The binder covered a patch of UPF0102 protein SAMN04489834_1641, from Actinomycetes, where helical turns and their adjoining loops lay beside a strand leading into the C-terminal tail. This surface mixed hydrophobic side chains with glutamates and histidines. All structures and binding outcomes here were computed, not measured.

Target sequence: MAERDVPLGGRGNQRRDNQRLGNQWLGRYGEQQAVRYLESTGYRVLERNWRCRQGEIDVVAEQRGQLVFVEVKTRTSDAFGHPFEAITAAKLRRMHVLARLWCAAHPGITGPVRLDVIGVLAPGGSLPRIEHLEGVHA

Starting minibinder, 89 residues: MKPFPEVAGDIEALVEELRHFKFRFRGKVHEVIIKRAFIRPRGDKVKVTLVAKIEDNSGEFFTLLPHFLVRSAEEFRRKLKRRLERILA

The predicted pose of the binder on its target:
Amino acid sequence: MAERDVPLGGRGNQRRDNQRLGNQWLGRYGEQQAVRYLESTGYRVLERNWRCRQGEIDVVAEQRGQLVFVEVKTRTSDAFGHPFEAITAAKLRRMHVLARLWCAAHPGITGPVRLDVIGVLAPGGSLPRIEHLEGVHA
Amino acid sequence: MKPFPEVAGDIEALVEELRHFKFRFRGKVHEVIIKRAFIRPRGDKVKVTLVAKIEDNSGEFFTLLPHFLVRSAEEFRRKLKRRLERILA
């Protein structure tokens, strides 16, 4: 059966590198699934993985005139808790700051701001389960 | 603090009591529905995360109520009230 934590063969030094690459792969997979979900449910994705000195925004999208800033959390199982449990008040405050910075960098794009969280549970052996929480407040 | 299973049980019972309730704040009544609760041990405290829906005559919205760190159900009830007041202010 497909494994969530595939044992990395080989040498100890490469174990850390392979685990980092595996985590990057899972994160990229989860973001891809979130983008597909958003586009299939009426969002227009404007940007992915926007970075500035203060941090990163996973997805910026537009829905019915709203600017939507999305944090994507991906897990292979809920053994370590549900993806939504990974969102802290500090993260929500940082998302607000990053949303304002994004808007300042794109002055031709305006609209009411909304923060969303998308949880992706990707067990590997079946289709991922996506949960979307629209309009999160700190 | 009481042992984690006992505190968690107390909090679970409180969440069930509060599954769907009216919250009055500054002359407005809001319907609050707790959709999900995650209750975890965290050191000598209990970590609670809620997903809730809040609605009034103007509409409805979902909210994520991150991480209450508490030692008892009484403390959780008090912190939940303060959190709702902050959100609705």
């Amino acid at each position: 059966m497909a494994e969530r934590d595939v044992p990395l063969g080989g040498r100890g030094n490469q174990r850390r590198d392979n685990q980092r690459l595996g985590n990057q792969w899972l994160g990229r997979y989860g973001e891809q699934q979130a983008v597909r979900y958003l586009e299939s449910t009426g969002y227009r994705v404007l940007e992915r993985n926007w970075r500035c000195r203060q941090g990163e925004i996973d997805v910026v999208a537009e829905q019915r005139g709203q600017l939507v800033f999305v944090e994507v959390k991906t897990r292979t199982s809920d053994a370590f808790g549900h993806p939504f449990e990974a969102i802290t008040a500090a993260k929500l405050r940082r998302m607000h700051v990053l949303a304002r910075l994004w808007c300042a960098a794109h002055p031709g794009i305006t609209g009411p701001v909304r923060l969303d969280v998308i949880g992706v549970l990707a067990p590997g052996g079946s289709l991922p389960r996506i949960e979307h929480l629209e309009g999160v407040h700190a | 603090m009481k042992p984690f299973p006992e505190v968690a049980g107390d909090i679970e019972a409180l969440v069930e009591e509060l599954r769907h309730f009216k919250f009055r704040f500054r002359g407005k009544v809001h319907e609050v529905i707790i959709k999900r609760a995650f209750i975890r041990p965290r050191g000598d405290k209990v970590k609670v995360t809620l997903v809730a829906k809040i609605e009034d005559n103007s509409g409805e919205f979902f909210t994520l109520l991150p991480h209450f760190l508490v030692r008892s159900a009484e403390e959780f009830r008090r912190k939940l009230k303060r959190r709702l007041e902050r959100i609705l202010a």

At the start, Arg36 and Arg40 on the binder's second strand formed salt bridges with target Glu131 and Glu85, respectively, and Phe38 between them rested on target His82 and Glu85. Binder Val51, on the third strand, met target Leu133. Along the binder's fourth strand, Phe61 touched target His137, Phe62 target Leu133 and Leu64 target Ile87, while Pro66 and His67 lay against the region around target Thr88.

Introduced into the binder's fourth strand, p.Phe62Glu gave a predicted affinity that was conserved. Glutamate lay against target Leu133 as the ring had, suggesting that this contact did not need an aromatic group. Binder Arg40 settled against target Glu85, and binder His67 left target Thr88. The edit was not kept.

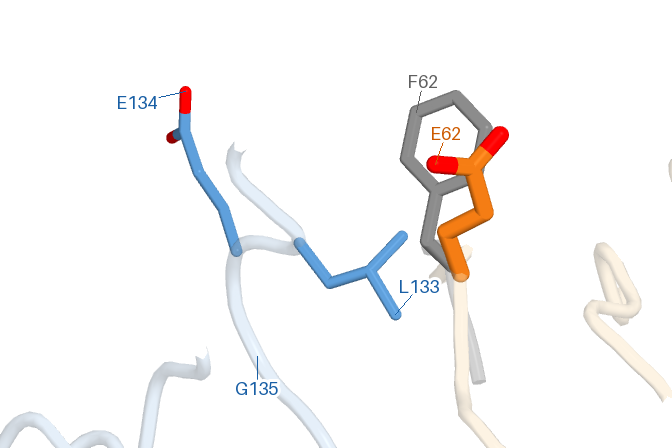
The p.Phe62Glu site, with the old side chain in gray, the new one in orange, and target Leu133, Glu134 and Gly135 in blue. Here and below, any dashes link polar atoms that lie close in one sampled model; the discussion ignores those that don't recur across predictions.

The edit p.Leu88Phe: no change in predicted binding. Neither leucine nor phenylalanine at this position in the binder's second helix made lasting contact with the target, so the larger side chain probably had nothing to add. The starting sequence remained the best design so far.

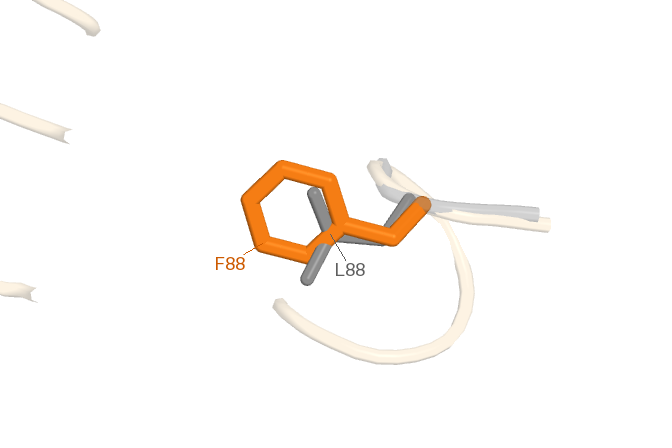
The p.Leu88Phe site, with the old binder laid onto the new pose and no target residue near enough to draw.

With p.Phe62Lys, the binder was predicted to rank far above the best design so far. The pose shifted, and residue 62 moved from target Leu133 to His137. Binder Thr63 gained a backbone-to-backbone hydrogen bond with that histidine, binder Leu64 came against it, and binder Thr49 reached target Glu85. In exchange, binder Pro66 left target Ala89, and binder His67 lost its hydrogen bond to the target Glu85 backbone and its contact with target Thr88. A long, positive side chain may have suited the tail, with its nearby acidic groups, and favored the new alignment. The edit was carried forward.

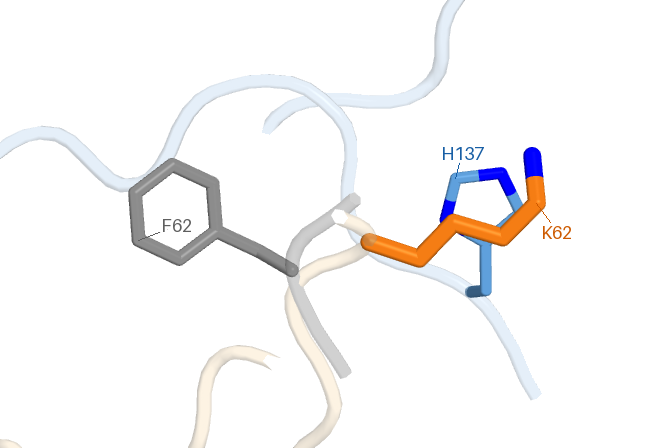
The p.Phe62Lys site and target His137, with the old binder laid onto the new pose.

In the p.Phe38Glu variant, the binder's modelled hold on the target was far weaker. The second-strand phenylalanine had covered target His82 and Glu85. Glutamate still touched His82 and hydrogen-bonded to its backbone, but put a negative charge close to Glu85. Repulsion and loss of the ring plausibly outweighed new contacts from binder Arg36 to target His82 and binder Thr63 to target Leu133. Phe38 stayed.

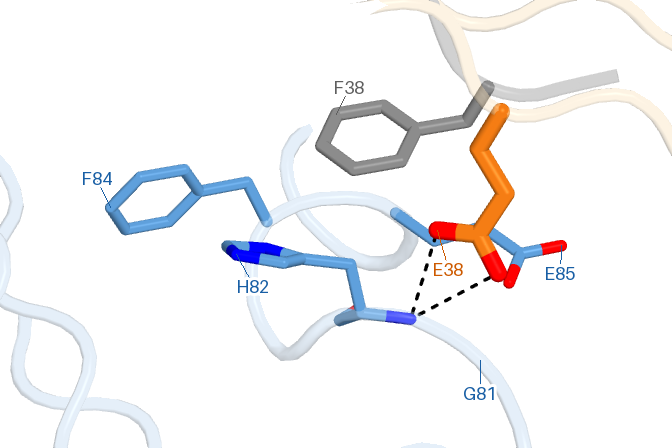
The p.Phe38Glu site with target Gly81, His82, Phe84 and Glu85.

Placed in the fourth strand, p.Leu64Asn left the binder's predicted affinity severely compromised. Leucine had leaned on target His137, whereas asparagine hydrogen-bonded to that residue's backbone. The bond apparently did not repay the loss of nonpolar bulk, perhaps because an amide must give up water to form it. The edit was dropped.

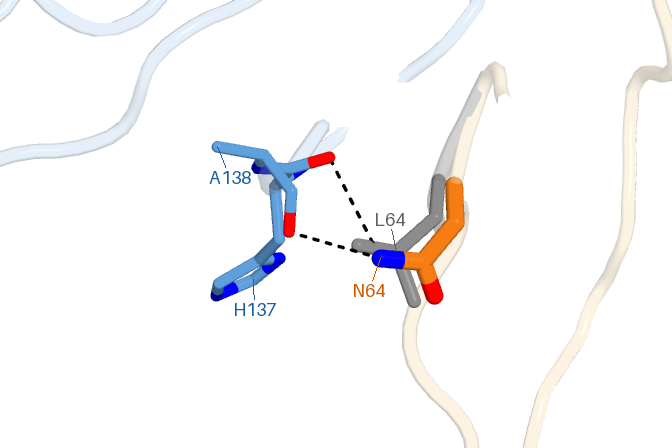
The p.Leu64Asn site with target His137 and Ala138.

The edit p.Phe38His: a far worse binder in the prediction. Histidine preserved the contacts with target His82 and Glu85 and added a hydrogen bond to the latter. Binder Arg36 and Thr63 also gained contacts, although binder Leu65 parted from target Leu133. These changes did not readily explain so large a loss. Together with the glutamate result, it suggested a need for a nonpolar ring, and Phe38 was retained.

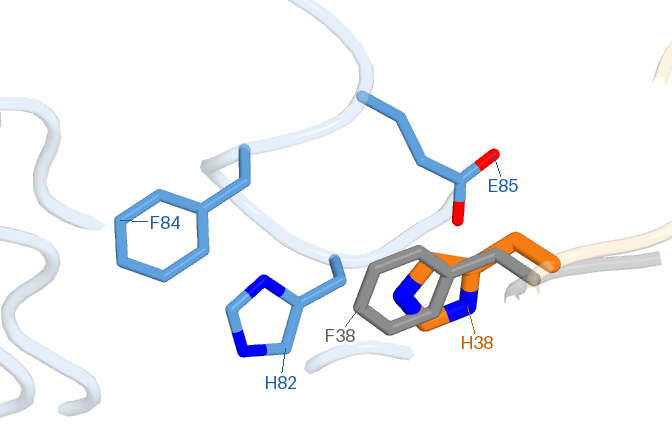
The p.Phe38His site with target His82, Phe84 and Glu85.

With p.Leu65Met, the binder was expected to rank below the best design so far. This fourth-strand leucine had sat among target Phe84, Leu133 and Val136, and methionine traded Val136 for target Ile87. Binder His67 also moved its packing from target Glu85 to Thr88. The site remained hydrophobic, so the cost may have come from methionine's shape or greater flexibility. The edit was set aside.

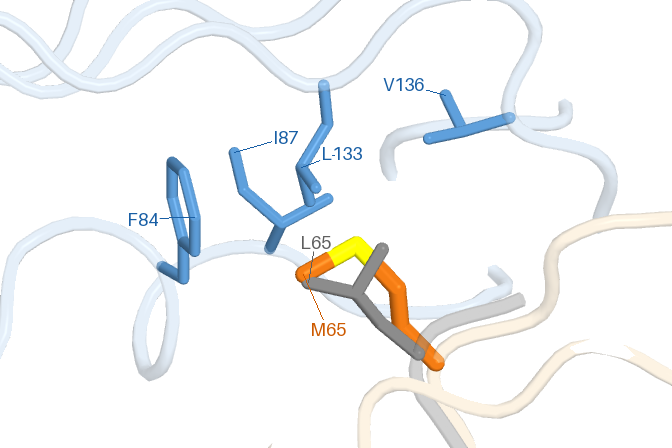
The p.Leu65Met site with target Phe84, Ile87, Leu133 and Val136.

In the p.Pro66Asn variant, the binder's computed hold on the target was stronger. Proline had made no lasting contact, while asparagine reached the target's terminal Ala138. On the same strand, binder Leu65 gained a backbone-to-backbone hydrogen bond with target His137, and binder Thr63 bonded to the backbone of target Glu134. The binder's own Ile87 met target His137 as binder Leu64 eased off it, and Leu65 left target Phe84 and Leu133. Proline constrains the backbone, so removing it may have let the strand pair more fully with the tail. This design, which also carried Lys62, became the best design so far.

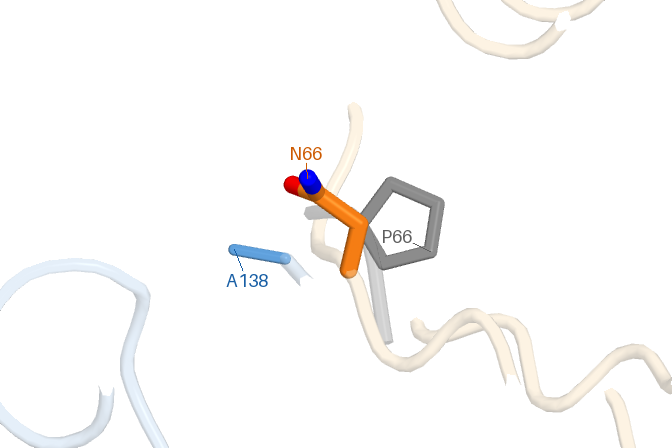
The p.Pro66Asn site with target Ala138.

Introduced into the same strand, p.Thr63Pro sharply compromised the predicted affinity. Threonine had hydrogen-bonded to the backbone of target Glu134, paired its own backbone with target Gly135 and His137, and touched target Val136. Proline kept only the His137 bond and rested against Gly135. Binder Leu65 also lost target Val136, and binder Asn66 lost target Ala138. Lacking both a hydroxyl and a backbone NH, proline presumably could not sustain the pairing. It was not kept.

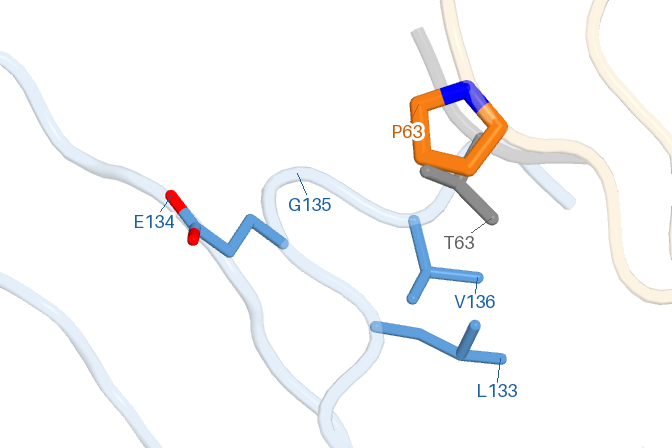
The p.Thr63Pro site with target Leu133, Glu134, Gly135 and Val136.

The edit p.Leu65Val: a worse binder, as modelled. Valine preserved the backbone bond with target His137 and the contact with target Val136, but no longer reached target Ile87. Binder Asn66 and Ile87 lost their contacts with the tail, while binder Leu64 regained target His137. The shorter side chain seemed unable to span the hydrophobic patch, and Leu65 stayed.

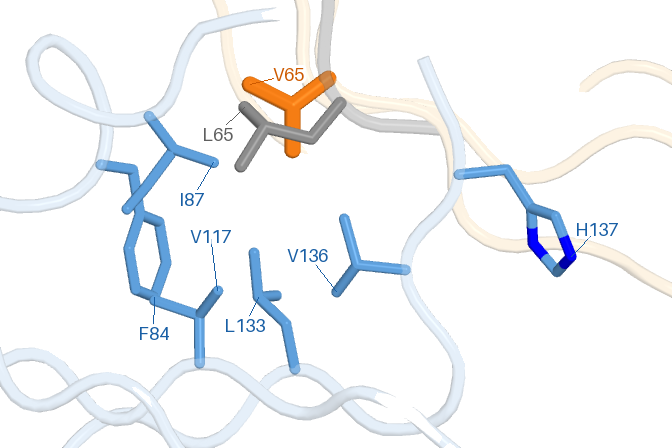
The p.Leu65Val site with target Phe84, Ile87, Val117, Leu133, Val136 and His137.

With p.Phe61Asn, the binder's predicted rank fell below that of the best design so far. The fourth-strand ring had lain against target Glu134, and asparagine found no stable partner. A glutamate offers nonpolar carbons as well as a charge, and the small amide probably could not cover them. The edit was discarded.

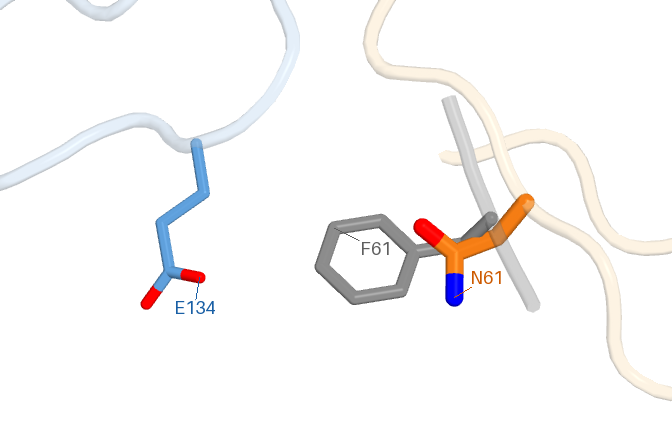
The p.Phe61Asn site with target Glu134.

In the p.Arg36Lys variant, the binder's predicted hold was essentially unchanged. Lysine maintained the salt bridge from the second strand to target Glu131 and added contacts with target His82 and Phe84. The positive charge appeared to matter more than the group carrying it. Arg36 remained in place.

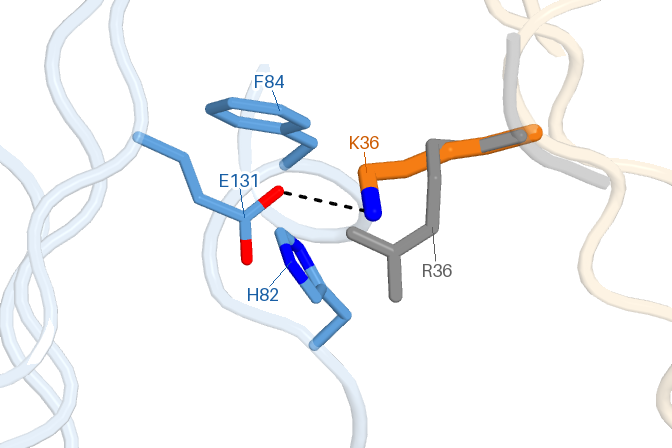
The p.Arg36Lys site with target His82, Phe84 and Glu131.

Built into the binder, p.Leu65Trp gave a computed affinity that was greatly reduced. Tryptophan kept the backbone bond with target His137 and the contact with target Ile87, hydrogen-bonded to the backbone of target Phe84, and extended to target Thr88 and Leu92. However, it lost target Val136, and binder Asn66 came off target Ala138. The bulky indole may have disturbed the fit along the tail despite its added contacts. It was not carried forward.

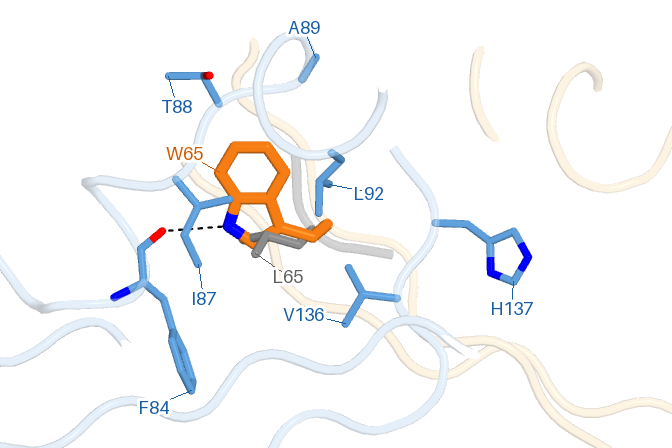
The p.Leu65Trp site with target Phe84, Ile87, Thr88, Leu92, Val136 and His137.

The edit p.Leu64Lys: a much poorer binder by prediction. Leucine had only grazed target His137 and Ala138, whereas lysine pressed on the former and hydrogen-bonded to the latter's backbone. Binder Arg40 and Leu65 gained packing against target Glu85 and Phe84, respectively. Yet binder Thr63 lost its bonds to target Glu134 and Gly135, and Leu65 lost its bond to target His137. This frayed pairing was the likely cost, and Leu64 was retained.

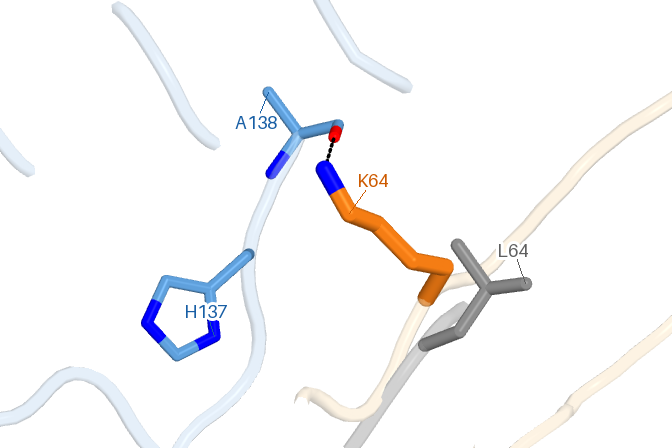
The p.Leu64Lys site with target His137 and Ala138.

With p.Ile39Val, the binder was predicted to rank alongside the best design so far. Although this second-strand position lay between binder Phe38 and Arg40, neither side chain engaged the target consistently. Strand residues alternate in direction, so it probably faced away from the interface. The edit was not adopted.

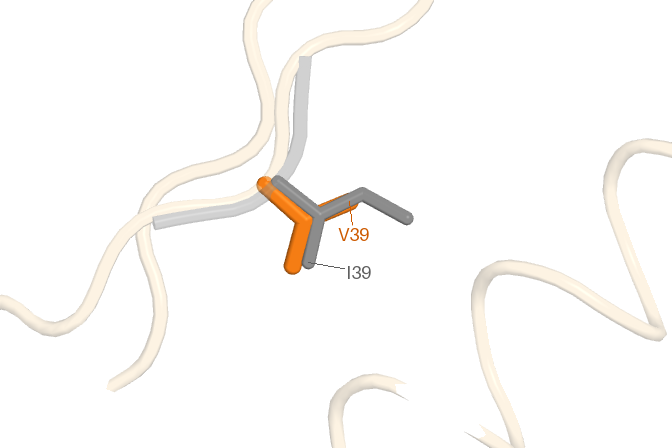
The p.Ile39Val site, with no target residue near enough to draw.

In the p.His67Asn variant, the modelled hold on the target stayed about the same. Asparagine preserved the hydrogen bond from the fourth strand to the backbone of target Ile87 but gave up histidine's contact with target Glu85, which therefore seemed dispensable. His67 stayed.

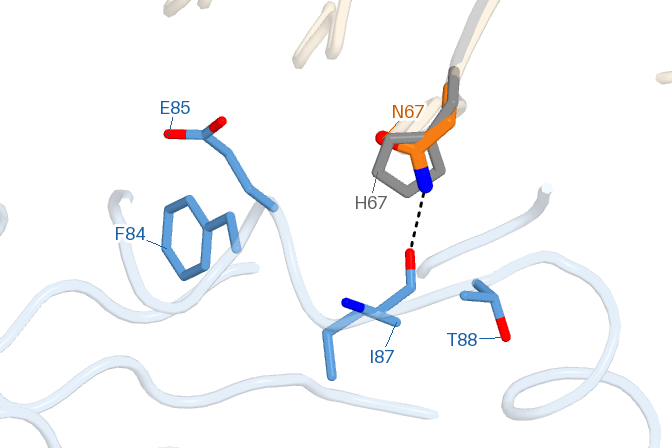
The p.His67Asn site with target Phe84, Glu85, Ile87 and Thr88.

Introduced into the binder, p.Leu64Met compromised the expected affinity. Methionine brushed target His137, where leucine had brushed both His137 and Ala138, and binder Ile87 lost its contact with that histidine. The penalty was milder than with asparagine or lysine, suggesting that a hydrophobic residue here, leucine especially, helped position its neighbors. The edit was dropped.

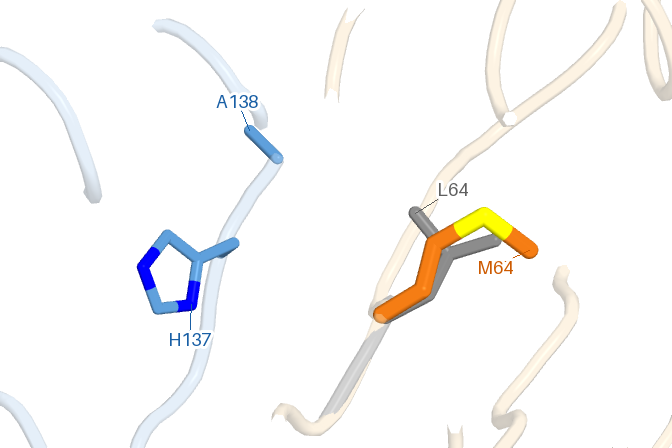
The p.Leu64Met site with target His137 and Ala138.

The edit p.Lys62Glu: a far worse binder, as computed. The pose shifted, and where lysine had rested on target His137, glutamate only skimmed the stretch from target Leu133 to His137. Binder Thr63 lost its bonds to target Glu134 and Gly135 and its contact with target Val136. New contacts from binder Phe61 and Thr63 to target His137, and from binder Arg40 to target Glu85, did not compensate. Glutamate had earlier matched phenylalanine, so the loss probably reflected removal of a benefit specific to lysine. Lys62 was kept.

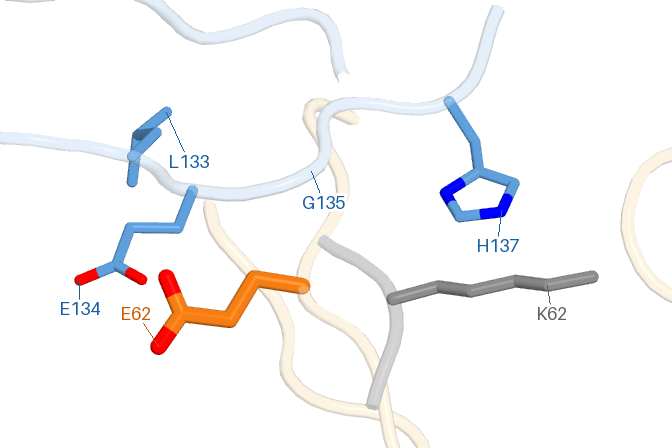
The p.Lys62Glu site with target Leu133, Glu134, Gly135 and His137.

With p.Lys47Asn, the binder's predicted rank was level with that of the best design so far. The third-strand lysine had made only glancing contact with target Glu85, and asparagine made none that lasted. So marginal an interaction apparently contributed little, and the edit was not taken up.

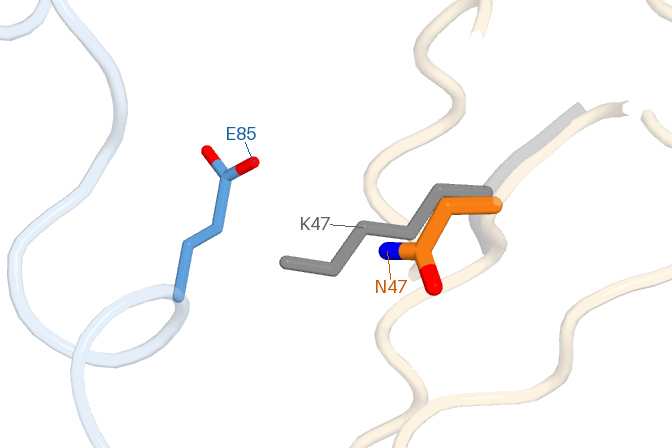
The p.Lys47Asn site with target Glu85.

The best design overall combined p.Phe62Lys and p.Pro66Asn. It was predicted to bind far better than the starting design, and its interface was modelled with confidence.

Final sequence: MKPFPEVAGDIEALVEELRHFKFRFRGKVHEVIIKRAFIRPRGDKVKVTLVAKIEDNSGEFKTLLNHFLVRSAEEFRRKLKRRLERILA

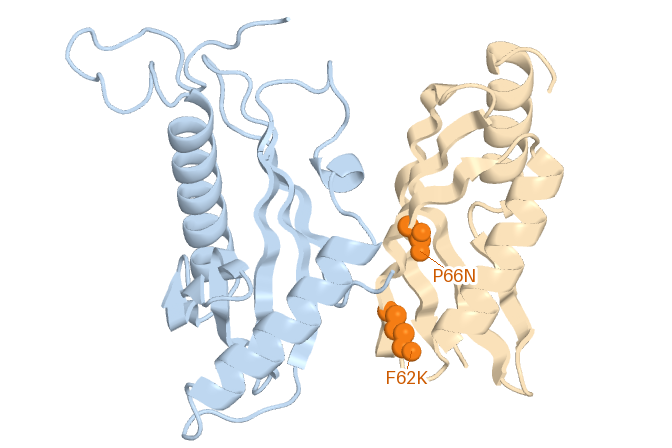
The whole final complex, with the target in pale blue, the binder in pale orange, and the side chains from p.Phe62Lys and p.Pro66Asn as orange spheres.

Above all, the predictions favored a binder strand paired with the target's tail from Glu134 to Ala138. Binder Thr63 and Leu65 supplied the backbone hydrogen bonds, Lys62 lay against target His137, and Phe61 covered target Glu134. Along this binder strand, lysine was preferred to phenylalanine or glutamate at 62, and proline was disfavored at both 63 and 66. Leucine did best at 64, despite little direct contact, and at 65, where it spanned target Ile87 and Val136 and outperformed shorter, bulkier and more flexible replacements.

Beside the tail, the favored arrangement placed a nonpolar ring at binder position 38, over target His82 and Glu85, flanked by positive side chains facing target Glu131 and Glu85. Arginine or lysine served at binder position 36 and histidine or asparagine at 67, while the edits at 39, 47 and 88 made little difference. The predictions argued against an acid near target Glu85, and against trading hydrophobic side chains at binder positions 38, 61 or 64 for polar ones, even where the exchange added a hydrogen bond.